Client: My target is Coq4, a coenzyme Q (ubiquinone) biosynthesis protein from Flavobacteriaceae, or possibly one domain of it: MKELIIETLYKSIKKPYQMAFKKTVDAWNVSISEFLQYDENSLGFHLGCFLLKYNFQVQPQLEEHDVYHVLTNTGITVKDEIDMQFYLFGNGKRSPFVLIVLLTGILFYPFEYKSFINSYRKGKNAHQFYHLNFLKMLHIPLKDIQFSFNIK

My starting design is an 89-residue minibinder: SSEEEELDVEQVKKTLEELKEEYKKLKENPTKESIEEMIEKVESLISRINLFLKVAETEGYGTPEQVKELKEAKKEAEKILEELKKMLQ

Structure prediction before any mutation:
Amino acid sequence: MKELIIETLYKSIKKPYQMAFKKTVDAWNVSISEFLQYDENSLGFHLGCFLLKYNFQVQPQLEEHDVYHVLTNTGITVKDEIDMQFYLFGNGKRSPFVLIVLLTGILFYPFEYKSFINSYRKGKNAHQFYHLNFLKMLHIPLKDIQFSFNIK
Amino acid sequence: SSEEEELDVEQVKKTLEELKEEYKKLKENPTKESIEEMIEKVESLISRINLFLKVAETEGYGTPEQVKELKEAKKEAEKILEELKKMLQ
Repeated sequence: MKELIIETLYKSIKKPYQMAFKKTVDAWNVSISEFLQYDENSLGFHLGCFLLKYNFQVQPQLEEHDVYHVLTNTGITVKDEIDMQFYLFGNGKRSPFVLIVLLTGILFYPFEYKSFINSYRKGKNAHQFYHLNFLKMLHIPLKDIQFSFNIK
Repeated sequence: SSEEEELDVEQVKKTLEELKEEYKKLKENPTKESIEEMIEKVESLISRINLFLKVAETEGYGTPEQVKELKEAKKEAEKILEELKKMLQ
């Protein structure tokens, strides 16, 4: 029962999220096979691995969102997605989608507030990275990006 | 692409200014631990500057002025780093 309610709310948020990304970001037009041709230590290769691991297809205009998962090493459950948005909020991101997901977390996952606060603190302690042009950074080693921006 | 800002260049400059102020305070009462902590912070800033310079070089990202500002910030950070390392001798 609770699981069904939460899943329905996630689906309701997913559509506005996809629409917001379409409005603000051009599609990269990079396939999974192209990602996997990057060096094995690179952001691009790890993004390809993330997509394969979860049996995702490249979704145009959602590439940046998937990069956030790779950079922050964040899973794909509803709670994990909320944690990641608190991370991005701490890092300085203020999009309507971020704000809606934070509200959802407060209303429907109130007992996870320690996890949310911890994610916020991690994002605040990292140097600002949410706005970077990751398409231009696919060749750069993932660990170098994480070290340079203190992404933990 | 209606507005494009190099927030990273401005954040690099802000971080450098904060480190300069922290360095002034550190010199008033230096400890081995505080010096080592600041070395790590300065090295992290230099690493971020090097990453931005690498992206600018390989992808044509950023303006010549932004590259110049990053190189200048790197030189200032490297000077502070050298001074901190001498304080440990």

How does it sit on the target?

Consultant: The structures, and every verdict on whether binding rises, falls or holds, are computed rather than measured. Binder helix 2 supplies most of the interface. Its L51 nestles against target M137, I140 and I145, and its F52 against F149. Binder S47 rests on target F147 and hydrogen-bonds to S148, while binder R48 hydrogen-bonds to target H127 and lies along it, S148 and F149. Further on, binder T58 hydrogen-bonds to target H139, and binder E59 leans on target K136. From helix 1, D8 hydrogen-bonds to target H131.

Each step is compared with the reference, meaning the best design so far. Residues numbered above 100 are always the target's.

Client: Should I expect V55L to leave binding intact, or change it?

Consultant: Expect a change for the better. On helix 2, V55 only grazes target K136, M137 and I140, whereas leucine settles against M137 and I140. Its extra reach probably suits this hydrophobic patch. Hydrogen bonds also appear from the binder's S47 backbone to S148 and from binder Y61 to N133. This variant becomes the reference.

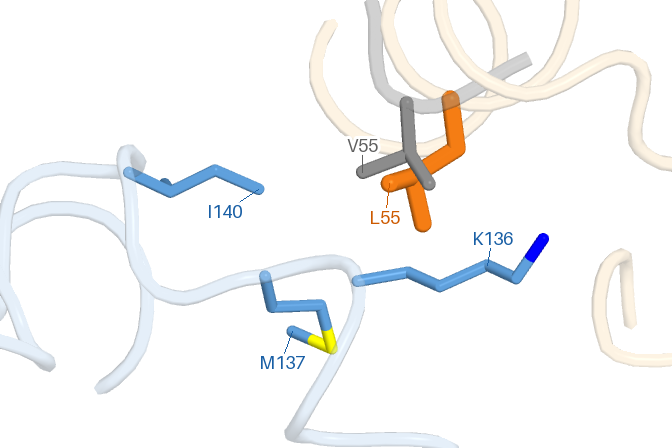
V55L beside target K136, M137 and I140, with the old side chain gray, the new one orange and target residues blue. Throughout, dashed lines are the polar contacts of just the one model drawn; a bond that most other predictions lack is treated as absent in the text.

Client: Does Q11N undermine what the reference already does well?

Consultant: No, it is predicted to keep pace. Both amides, on helix 1, merely brush target H127, so shortening the side chain seems to cost little. The reference keeps Q11.

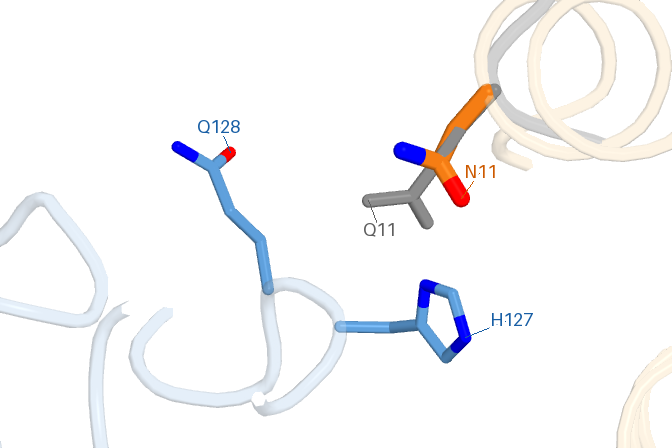
Q11N with target H127 and Q128.

Client: Would E59L likely compromise the binder's hold?

Consultant: Yes, the predicted loss is severe. E59 lies against target K136, and with leucine the binder has no reliable placement. Glutamate's negative charge may complement the lysine in a way a hydrocarbon cannot. E59 stays.

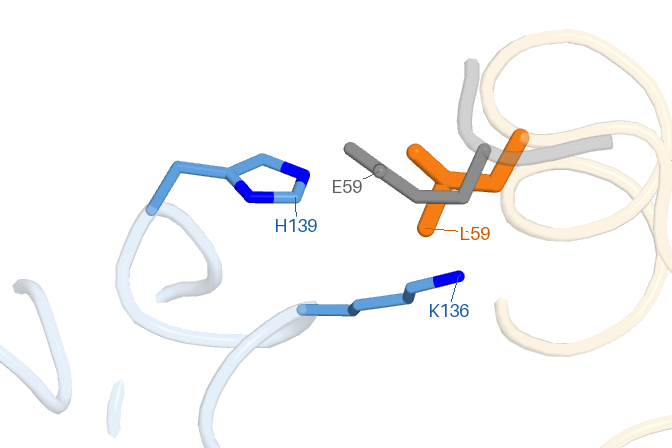
E59L with target K136 and H139.

Client: Predict the consequence of E59Q for target engagement.

Consultant: Probably much weaker engagement. Glutamine keeps roughly the shape and polarity of the glutamate beside target K136, yet the complex again becomes uncertain. That points toward the charge itself, and the mutation is dropped.

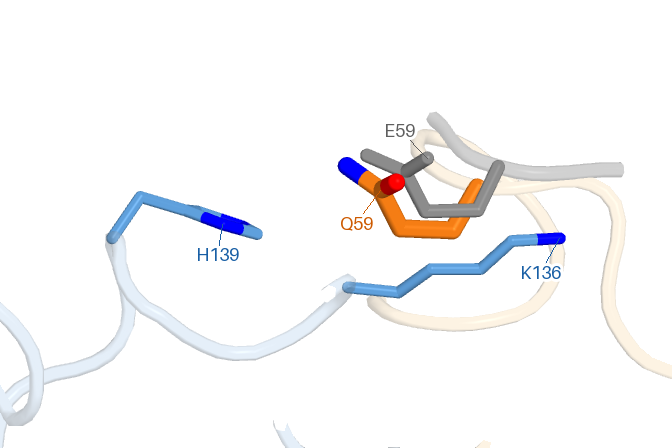
E59Q with target K136 and H139.

Client: Is the L51S variant likely to gain or lose affinity?

Consultant: It is predicted to lose a great deal. In the reference, L51 sits among target M137, I140, I145 and F149. Small, polar serine presumably leaves that greasy surface uncovered, and no trustworthy binding arrangement emerges. L51 stays.

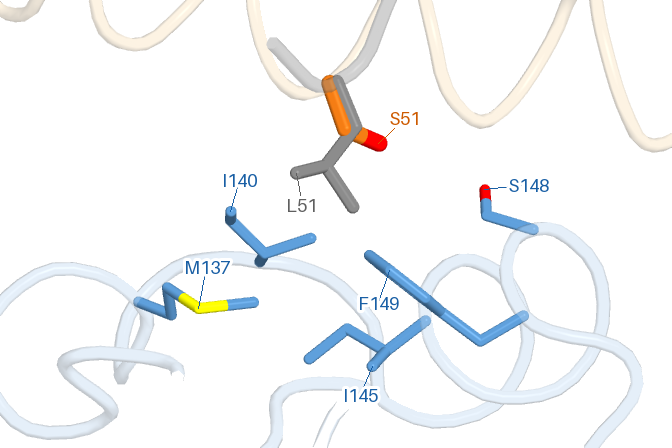
L51S laid onto the earlier design's pose, with target M137, I140, I145, S148 and F149.

Client: What is the impact of E40Q on binding strength?

Consultant: Computed binding strength decreases. Glutamate and glutamine at this helix 2 position both just skim target F147, so those contacts don't explain the loss. The reference keeps E40.

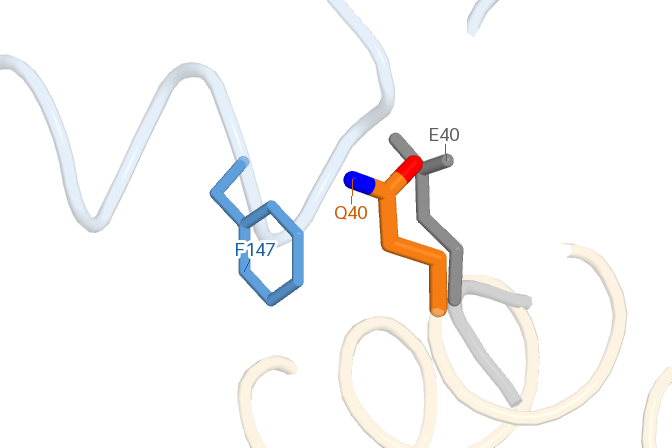
E40Q with target F147.

Client: Should I expect L51R to preserve binding or alter it?

Consultant: Expect it to become far worse. Leucine's fit against target M137, I140, I145 and F149 gives way to an uncertain placement. Since small serine and long, charged arginine both fare badly, the site appears to need hydrophobic character. The mutation is set aside.

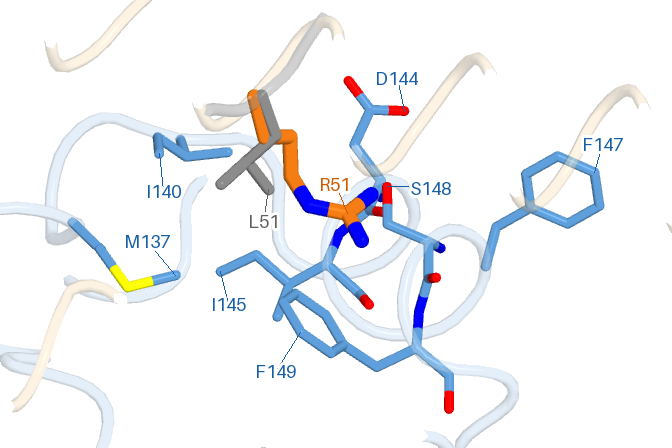
L51R laid onto the earlier design's pose, with target M137, I140, D144, I145, F147, S148 and F149.

Client: Does R48I undercut the reference's strengths?

Consultant: Yes, badly, according to the prediction. R48 lies along target H127, S148 and F149, hydrogen-bonding to H127 and the S148 backbone. Isoleucine's shorter side chain cannot donate such bonds, which may be why the variant finds no convincing position. R48 stays.

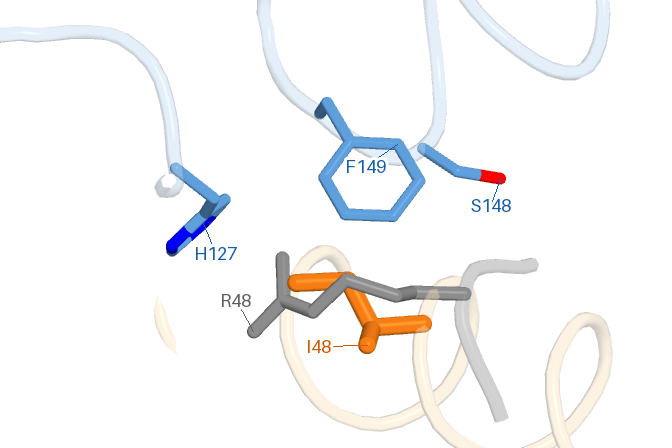
R48I with target H127, S148 and F149.

Client: Would S44V likely loosen the hold on the target?

Consultant: Unlikely; the modelled hold tightens. S44, on helix 2, touches target F147 and hydrogen-bonds to its backbone. Valine gives up that bond but presses against both F147 and S148, so broader packing seems to outweigh the loss. S44V joins the reference.

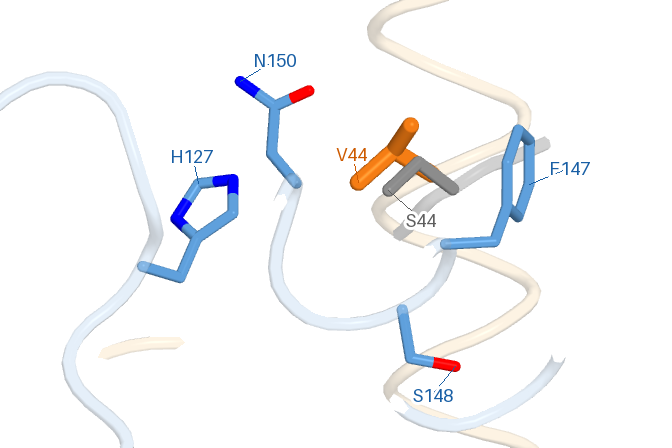
S44V with target H127, F147, S148 and N150.

Client: What do you predict V44R does to engagement?

Consultant: Probably no real change. Arginine keeps valine's contacts with target F147 and S148, reaches N150, and hydrogen-bonds to N150 and the F147 backbone. It also brings its positive charge near target K152, and repulsion may cancel those gains. The reference keeps V44.

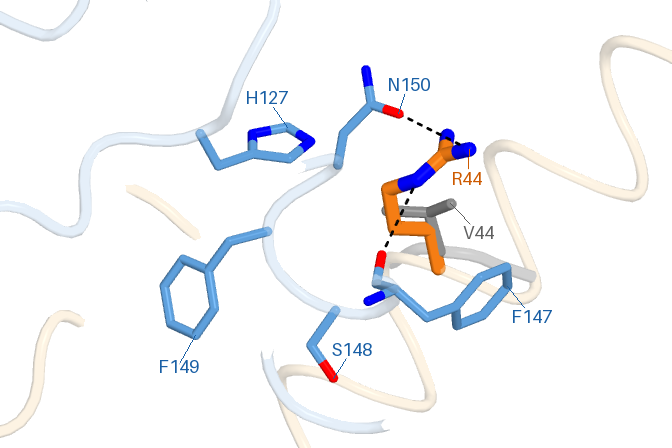
V44R with target H127, F147, S148, F149 and N150.

Client: Assess whether S47A is likely to gain or lose affinity.

Consultant: A large loss is predicted. Alanine still rests on target F147 and S148, and its backbone still bonds to S148. What disappears is the serine hydroxyl's hydrogen bond to S148, suggesting that this small polar contact matters greatly. S47 stays.

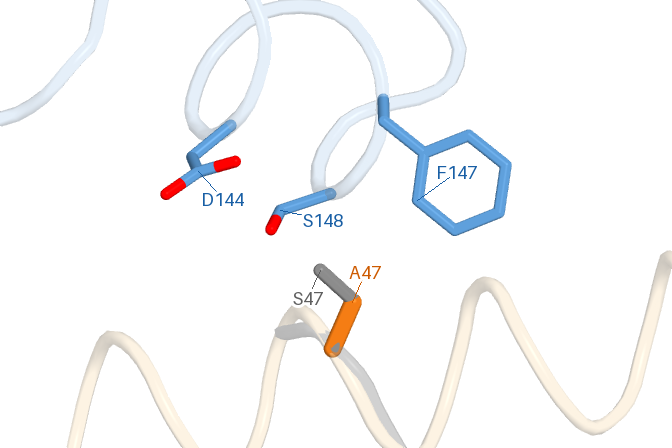
S47A with target D144, F147 and S148.

Client: Identify the impact of F52Y on binding strength.

Consultant: Predicted binding strength increases. F52 sits against target F149, while tyrosine, with its added hydroxyl, only grazes H127 and F149. Binder L55 also loses its contact with M137. These lighter contacts don't account for the gain, but F52Y enters the reference.

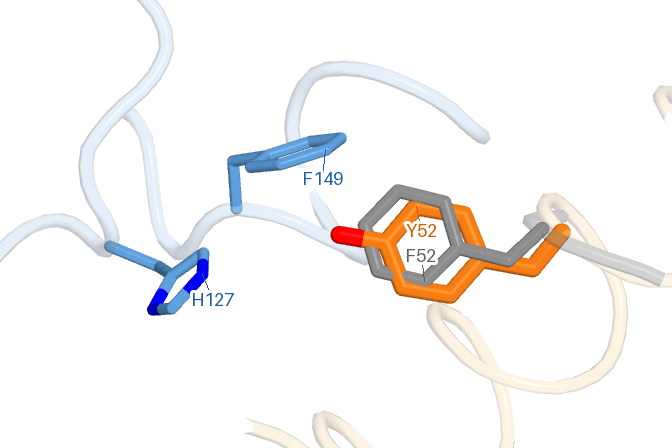
F52Y with target H127 and F149.

Client: On this reference, should I expect E59Q to leave binding intact?

Consultant: No, expect a sharp change for the worse. This time glutamine lies against target K136 as glutamate does, and binder E6 gains a contact with L132. Touching the lysine seems insufficient without the opposite charge. E59 is retained.

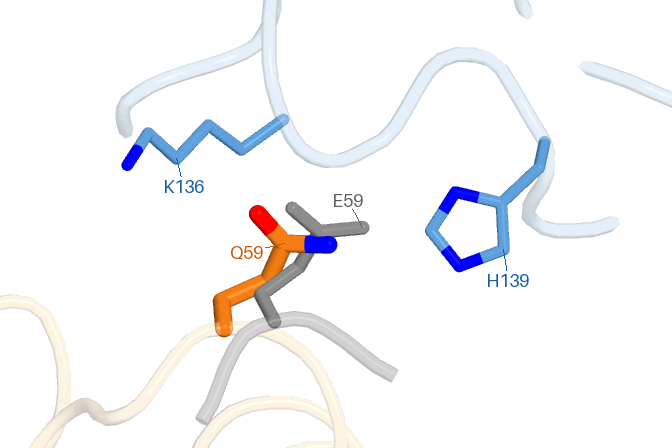
E59Q with target K136 and H139.

Client: Do L7R and A73V together undermine what the reference does well?

Consultant: No, they are predicted to build on it. On helix 1, L7 has no lasting target contact, whereas arginine hydrogen-bonds to target Q128. Position 73, on helix 3, makes no steady contact as alanine or valine.

Elsewhere, binder E4 and D8 settle against target H131, with D8 gaining a hydrogen bond to it. The binder loses E40's salt bridge with K152, L55's contact with I140 and Y61's with K136. Closer engagement by helix 1 may explain the gain, but neither mutation is tested alone, so neither can take the credit. Both are carried forward.

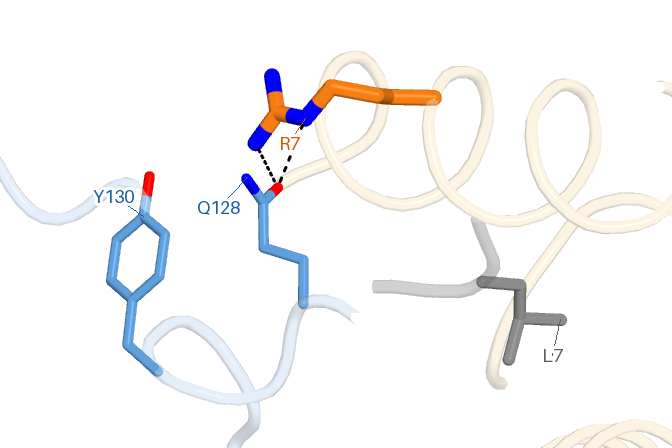
L7R with target Q128 and Y130, the old binder laid onto the new pose.

Client: Would S47Q likely compromise the hold?

Consultant: Yes, the expected hold is far weaker. Glutamine still touches target F147 and finds a hydrogen bond to the D144 backbone, but forfeits serine's bonds and packing with S148. Binder D8, E43 and L51 also lose packing against H131, F147 and I140, respectively. Together with S47A, this suggests the site needs a small side chain that can bond to S148. S47 stays.

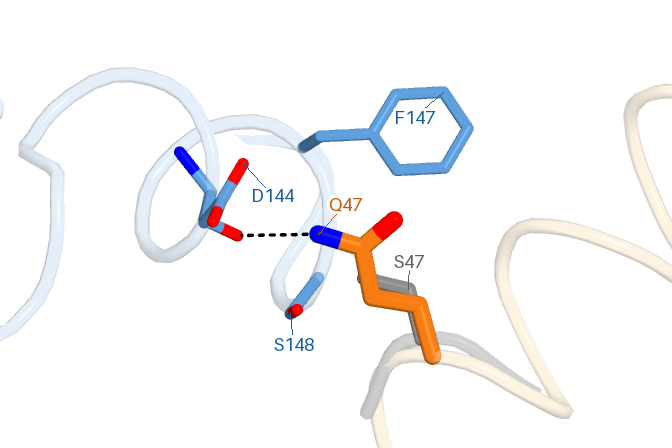
S47Q with target D144, F147 and S148.

Client: Predict the consequence of K54Q for engagement.

Consultant: Probably about the same engagement. K54, on helix 2, hardly reaches target H139. Glutamine hydrogen-bonds to it, but binder L51 loses its contact with I140, perhaps an even trade. The reference keeps K54.

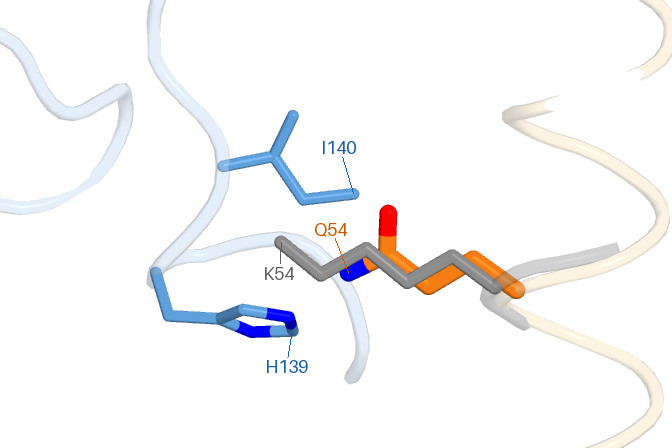
K54Q with target H139 and I140.

Client: Is T15H likely to gain or lose affinity?

Consultant: Likely neither; predicted affinity holds. On helix 1, T15 only brushes target H127, while histidine rests against it, and binder Q11 gains a hydrogen bond to Q128. However, binder R48 loses its bonds to H127 and the S148 backbone, which may offset the benefit. T15 stays.

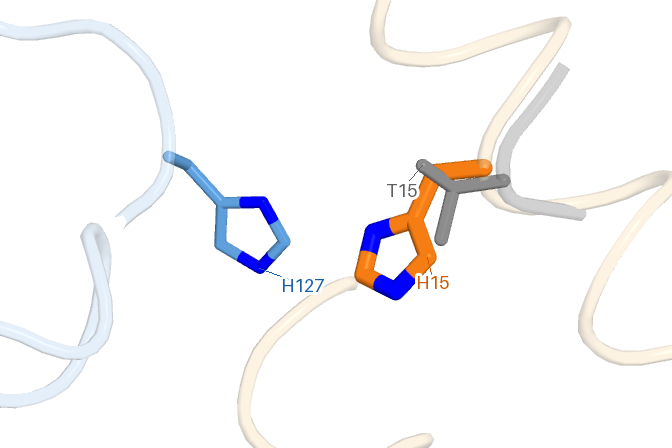
T15H with target H127.

Client: Which design comes out best overall?

Consultant: The one carrying L7R, S44V, F52Y, V55L and A73V, which has a confidently modelled interface and is predicted to bind far better than the start: SSEEEERDVEQVKKTLEELKEEYKKLKENPTKESIEEMIEKVEVLISRINLYLKLAETEGYGTPEQVKELKEVKKEAEKILEELKKMLQ

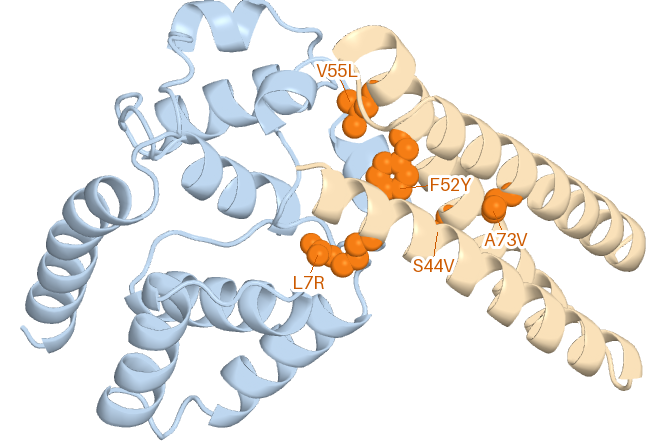
The whole final complex, with the target pale blue, the binder pale orange and side chains that differ from the start as orange spheres.

Client: So what does this target want from a binder?

Consultant: The predictions favor an interface carried by helix 2, combining hydrophobic packing with specific polar contacts. They favor leucine at binder position 51 against target M137, I140, I145 and F149, with another leucine at 55 beside M137. The preferred polar residues are serine at 47 for S148, arginine at 48 for H127 and the S148 backbone, and negatively charged glutamate at 59 beside K136.

At 44, valine or arginine covers target F147 and S148, and at 52 tyrosine is preferred near F149, for unclear reasons. Helix 1 adds contacts with Q128 and H131, though R7 is supported only in combination with V73. Positions 11, 15 and 54 tolerate the mutations tried.

The predictions disfavor polar or charged residues at 51, neutral replacements for E59 or, less severely, E40, and giving up the hydrogen bonds of S47 or R48. An added hydrogen bond, as at 47 or 54, brings no predicted gain here when existing contacts are lost with it.